The starting design is an 80-residue minibinder whose two helices, joined by a loop, lie against the S-phase kinase-associated protein 1-like protein of the pseudoobscura subgroup.

Target sequence: MQGIALESSDGEVFVVDVKVVNFSKVLRTMLQSSWLVDDGKPVVLSNITGAILRMVLDWIKYHQDDPQDTEAAEKSSELQEWDANFVNVDQDTLFKLIMAAYFLKIKGLVDVTCKAVANSIKGKTTAELREMFNLNEKNASA

Starting binder: MKKLSKKKKKKLKKLKKELEEQFEEAFEQVFKEFKFVFRQMGVGKSDEDIEEIAEILMPLIMDSSQDQIEEDIEKLEKLL

Structure prediction before any mutation:
């Protein structure tokens, strides 16, 4: 079994099939960097906890054998049953999943989590959202 | 070990640039995806409202990602 080691922000190590890099160009690039510098050490994902990384890997494992028409599901306004249950989590967990999906550039997971976020924020104003995320001051010089 | 060849330094610089580009592309893709999904699902009253909502969410994601990139690059540079 060809495995790679990923280490979460809280130090949990996951040995996973190398095929996971097919879902994340960012992981592929980070592994190439680790290969050049310090062979065999885990790829450290300092912004992703072990709980969140496990969810990301579970999502990949479920979807790695998807049929060719996944594209049609992405364009639907509704989540398929498995994905809906997968993201049926509290808001803090959901945002950590978005951060992980965004960071790893896993397009399908970004879509699924974005739809879950949309569901969670329906009917809220932008002022309510800023308060919800504790954006007390906008360092929005961005 | 610490003495990376000139060829190896070139590869590291290219990988650093590639990582930075991948994060920039991911930001644009996630921002577009938020707007598309929010419009599709009726989040927000207008395109301007949808964009503002997406803009509120993006910094939470970007700050963490930029920290990860800087840590990875700093780790690579310390081996120089």

The binder's first helix runs from target Leu36, past Tyr102 and Phe103, to Cys114 and Ala118. Its second returns by target Arg130 and Phe133 and reaches the loop holding Ser46 and Asn47. All the complexes here are models, and every outcome is a prediction drawn from them rather than a measurement. Each mutant is made from, and compared with, the best so far, called the working design.

What happens with V37Q/M41Y, late in the first helix? The mutant is inferior by the score. Gln37 keeps valine's contacts with target Cys114 and Lys115 and adds a hydrogen bond to Asp111, while Tyr41 trades target Ser77 for Asn119. Binder Gln40 and Ile56 each lose a contact, so the new bond may not repay the disturbance.

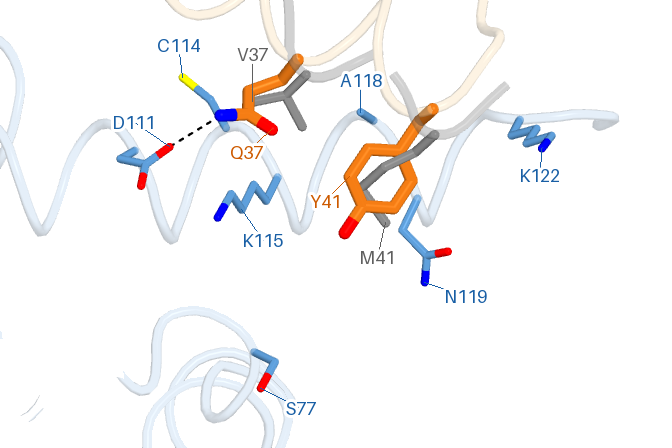
V37Q/M41Y near target Asp111, Lys115 and Asn119, with old side chains gray, new ones orange and target residues blue. Each close-up shows one of several predicted models, with close polar atoms joined by dashes; the text goes by what most predictions agree on, which may be fewer bonds.

How does F27M, in the middle of that helix, fare? It comes out about level, and is not kept. Phe27 rests against target Tyr102, whereas methionine finds no lasting partner, and binder Phe23 leaves target Phe103. These aromatic contacts seem dispensable in this pose.

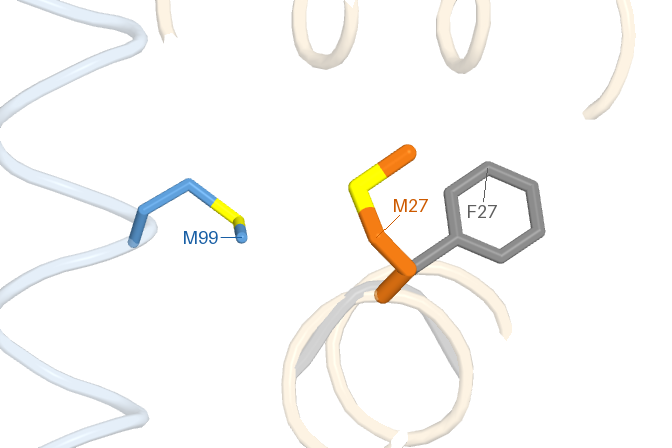
F27M beside target Met99, with the old binder laid onto the new pose.

What about L57G/Q68S in the second helix? By the score, it is inferior. Leu57 had touched target Phe133 and Gln68 had hydrogen-bonded to target Ser46, but the mutant cannot be placed reliably. Glycine tends to loosen helices and serine has a short reach, so either could be responsible.

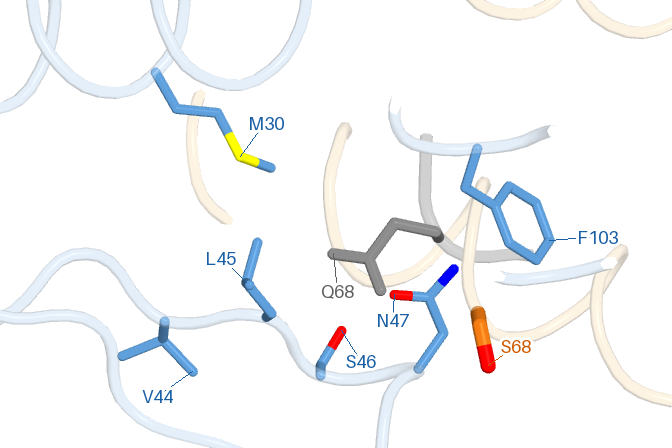
Q68S near target Ser46, Asn47 and Phe103.

What does A26I do in the first helix? The score hardly moves, and alanine stays. Ala26 touches target Tyr102 and Lys105, while isoleucine meets Met99, Tyr102 and Phe103. There appears to be room for a larger nonpolar group, but little reward.

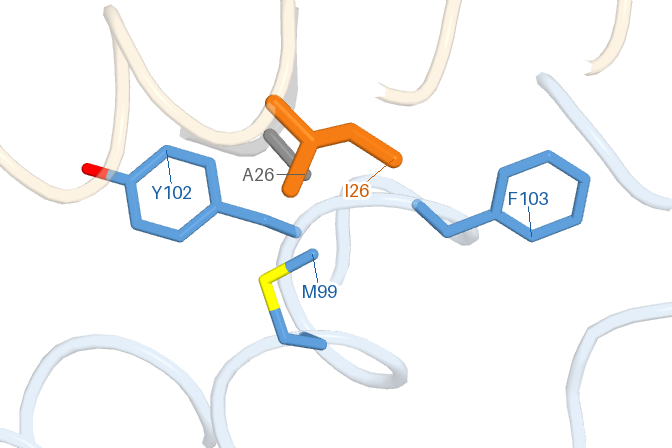
A26I among target Met99, Tyr102 and Phe103, with the old binder laid onto the new pose.

And F38Y/Q68M, one mutation in each helix? This pair is inferior by the score, and its pose is uncertain. Tyrosine brings a hydroxyl where Phe38 met the target's nonpolar Ala118 and Ile121, and methionine cannot reproduce Gln68's hydrogen bonds to target Ser46. Both are plausible costs.

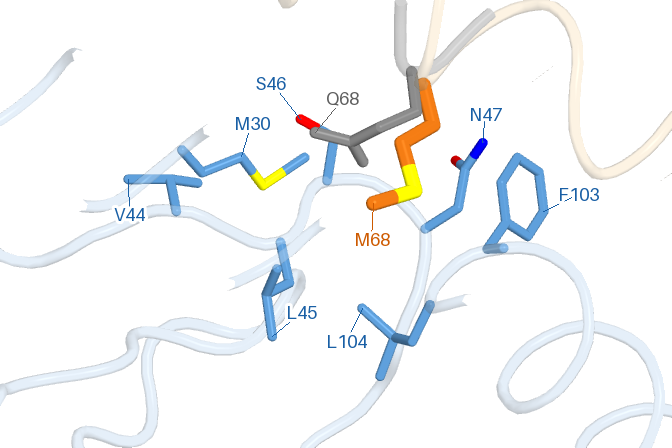
Q68M near target Ser46, Asn47 and Phe103.

What follows from I61V in the second helix? The mutant is superior by the score and becomes the working design. Isoleucine touched target Ile98 and Tyr102; valine keeps only Tyr102, while binder Ile56 gains target Leu129. Removing one carbon may let the helix settle differently against the target.

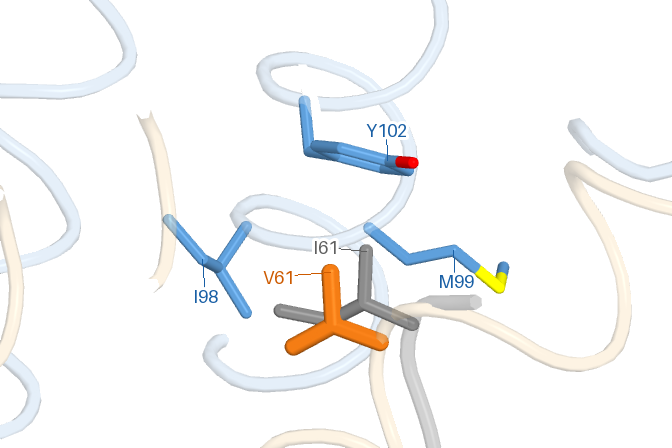
I61V beside target Ile98, Met99 and Tyr102.

How does the first helix take F23L/E33D? The result is inferior by the score. Leu23 loses the ring's contact with target Phe103. Glu33 lay against target Cys114 despite the like charge of nearby Asp111, whereas aspartate only grazes that surface. Both replacements may simply be too short.

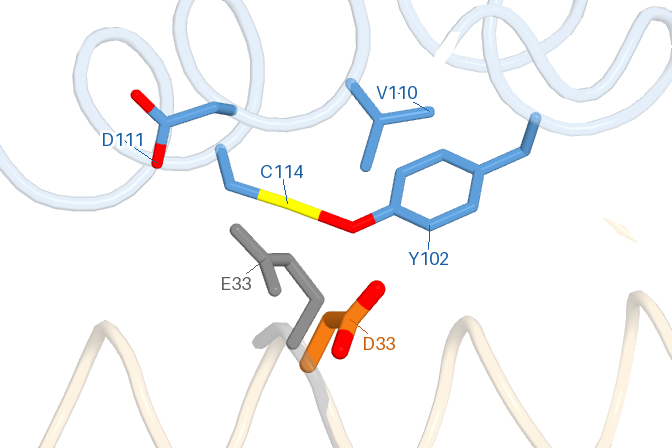
E33D near target Tyr102, Val110, Asp111 and Cys114.

Where does Q22N/Q40K, on the same helix, land? It is inferior to the working design by the score. Asn22 bonds to target Lys105 but gives up glutamine's contacts with Lys25, Val26 and Thr29. Lys40 still bonds to the target backbone, yet brings a positive charge near target Lys115, which may repel it.

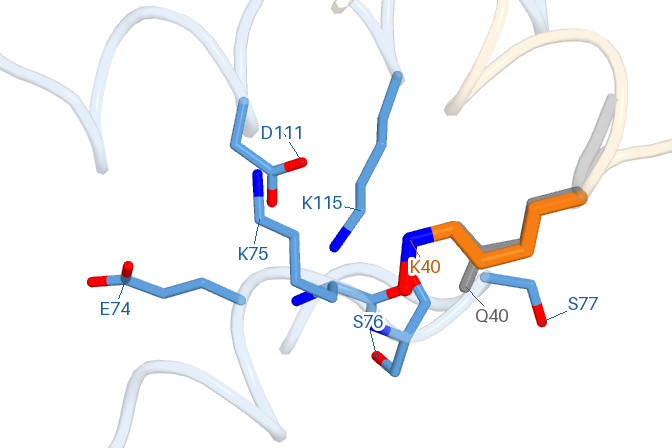
Q40K near target Lys75, Ser76 and Lys115.

What of Q22D/S64A, spanning both helices? The score is essentially unchanged, and the pair is left behind. Asp22 loses glutamine's hydrogen bonds and merely brushes target Phe103. Binder position 64 moves from target Asn47 and Met99 to Asp92 and Phe95, so gains and losses may cancel.

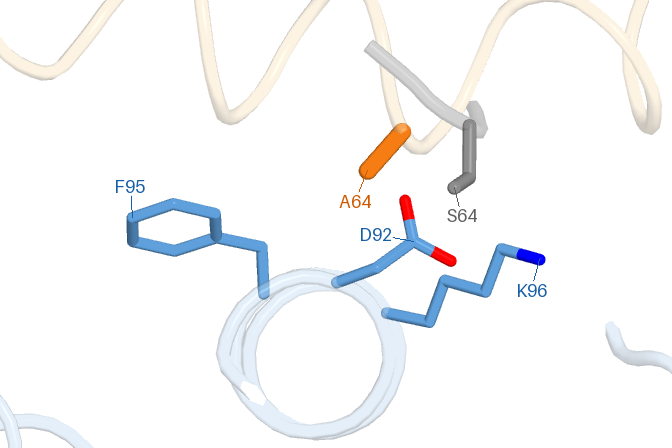
S64A near target Asp92, Phe95 and Lys96, with the old binder laid onto the new pose.

What does a charge in the first helix, A26D, bring? A mutant that is inferior by the score. Aspartate turns alanine's simple contact with target Lys105 into a salt bridge. That may not offset the cost of drawing a charge out of water beside nonpolar residues, or of losing a good helix former.

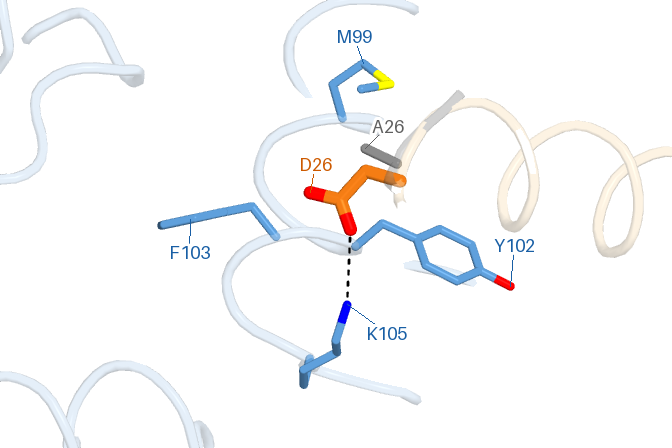
A26D near target Tyr102, Phe103 and Lys105, with the old binder laid onto the new pose.

How about Q40R, near that helix's end? By the score it is inferior. Arginine keeps the bond to the backbone of target Lys75 but loses Ser77, and binder Ile56 leaves target Leu129. Together with the earlier lysine mutant, this suggests that positive charge sits poorly among the target's lysines.

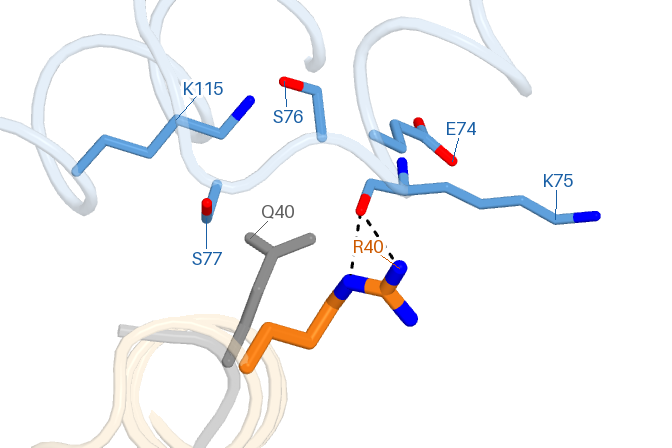
Q40R near target Lys75, Ser77 and Lys115.

What if E52R reverses a charge in the second helix? The two designs roughly tie, so glutamate remains. Arginine still touches target Thr126 but forfeits the salt bridge with Arg130, which apparently contributes little.

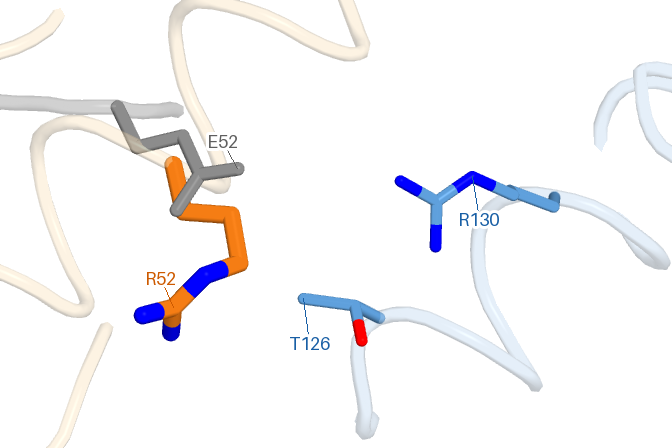
E52R beside target Thr126 and Arg130.

What comes of L19I/L60A, one in each helix? It is superior by the score, and both mutations join the working design. Ile19 lets go of target Thr29, Ala60 retains leucine's contacts with target Phe95 and Phe133, and binder Pro59 gains target Leu135. Alanine may allow a closer approach, though neither mutation is tested alone.

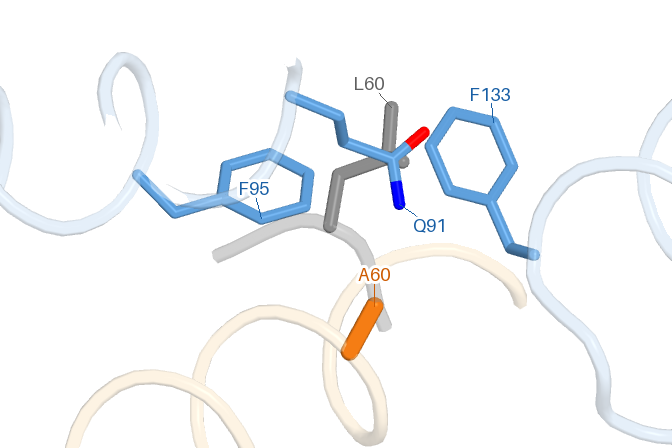
L60A near target Phe95 and Phe133, with the old binder laid onto the new pose.

How does Q68F do, further along the second helix? It proves inferior by the score. In the working design, Gln68 hydrogen-bonds to target Ser9 and the backbone of Ser46. Phenylalanine spreads over Ser9 and the target stretch from Ser46 to Thr49 but makes neither bond, suggesting that polar pairing matters more here than coverage.

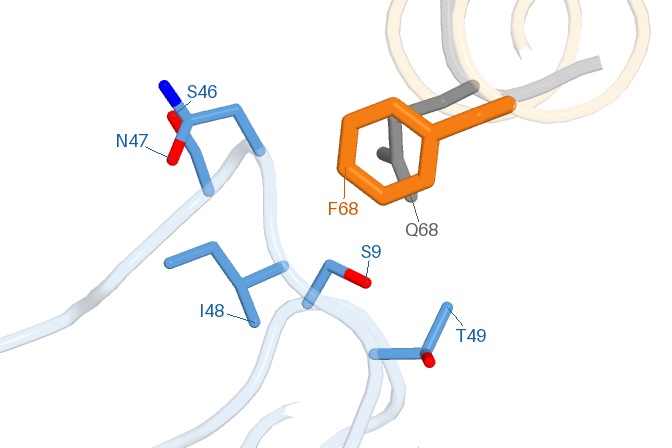
Q68F among target Ser9, Ser46, Asn47, Ile48 and Thr49.

What is the effect of F23L/F38A in the first helix? The mutant is far inferior by the score, with no dependable pose. Phe23 had met target Phe103, and Phe38 had covered target Val117, Ala118 and Ile121. Alanine probably leaves that hydrophobic patch unfilled, although F23L may share the blame.

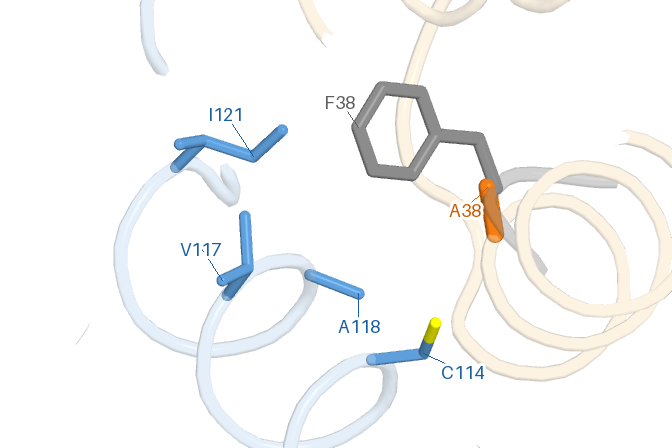
F38A facing target Val117, Ala118 and Ile121.

And Q22N/A26P, a turn apart on that helix? The score marks it as inferior. Asn22 gains a backbone hydrogen bond with target Lys105, where glutamine had only skimmed Phe103. Ala26, by now against target Met99, Tyr102 and Phe103, keeps only Tyr102 as proline. Binder Phe27 and Val30 also lose contacts, as might be expected if proline distorts the helix.

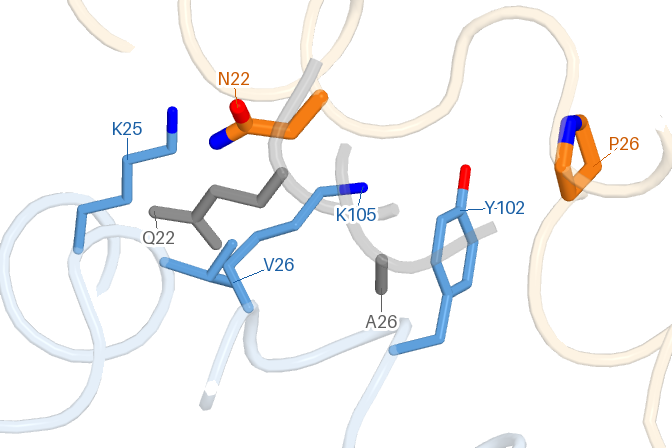
Q22N/A26P near target Val26, Tyr102 and Lys105, with the old binder laid onto the new pose.

What does D72N do, late in the second helix? It is superior by the score and is carried forward. Aspartate scarcely reached target Ser46 and Asn47, whereas asparagine hydrogen-bonds to Asn47 and the Ser46 backbone. Binder Gln22 also gains a bond to Asn47. The likely reason is that an amide can donate hydrogen bonds, which a carboxylate cannot.

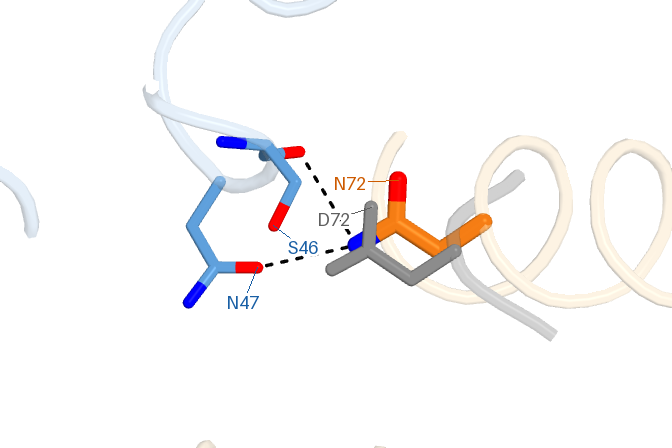
D72N beside target Ser46 and Asn47.

How does that helix respond to S65T? By the score, the mutant is far inferior. Threonine rests on target Met99, which serine only brushed, but binder Gln68 loses its hold on target Ser9, Ser46 and Asn47 and meets Thr49 instead. The added methyl group may push the helix out of alignment with those loops.

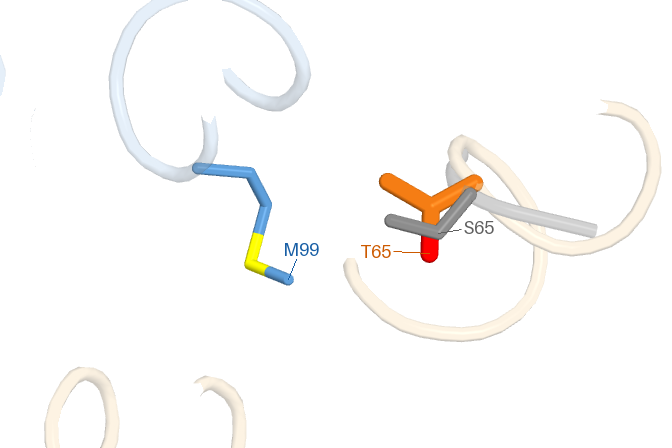
S65T beside target Met99.

What happens when it is paired with a first-helix mutation, in Q29L/S65T? This too is far inferior by the score. Leu29 touches target Tyr102 as glutamine did, Thr65 meets target Lys96 and Met99, and binder Gln68 loses the same partners. Since S65T alone does similar damage, it is the probable cause.

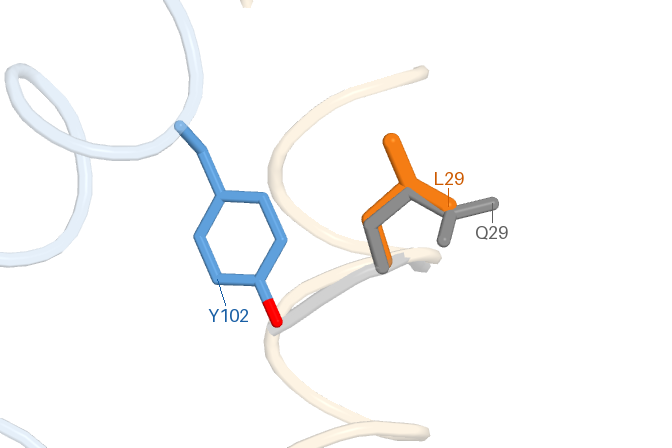
Q29L beside target Tyr102.

The best design overall carries L19I/L60A/I61V/D72N. It is far superior to the start by the score, and its interface is predicted with confidence.

Final binder: MKKLSKKKKKKLKKLKKEIEEQFEEAFEQVFKEFKFVFRQMGVGKSDEDIEEIAEILMPAVMDSSQDQIEENIEKLEKLL

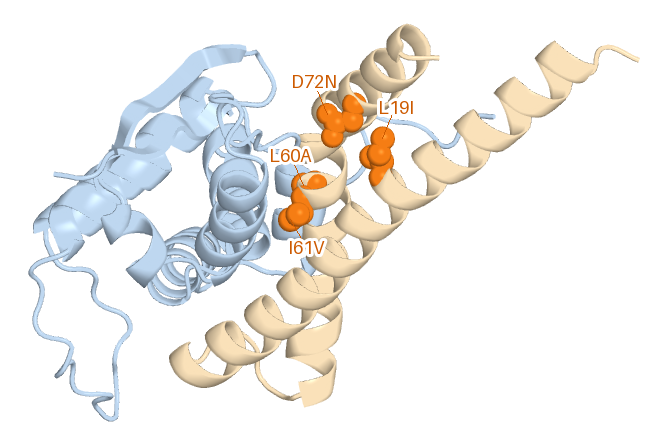
The whole final complex, with the target pale blue, the binder pale orange and side chains that differ from the start as orange spheres.

So what does this target want from a binder? The predictions favor a long hydrophobic face with a polar anchor at one end. In the final model, binder Phe34, Val37, Phe38 and Met41 cover the target helix from Cys114 to Ile121, while binder Phe23 and Leu57 meet target Phe103 and Phe133, respectively. Mutants that alter this set fare worse, though all carry two mutations and Phe34 is untested. Near target Phe95 and Met99, the predictions favor compact side chains: Ala60, Val61 and Ser65. At the target's Ser9, Ser46 and Asn47, they favor neutral amides, Gln68 and Asn72, that can hydrogen-bond to the loops.

They disfavor threonine at binder position 65, a nonpolar residue at 68, positive charge at 40, and aspartate or probably proline at 26. An added contact is no guarantee of better predicted binding, especially when it displaces hydrogen bonds elsewhere.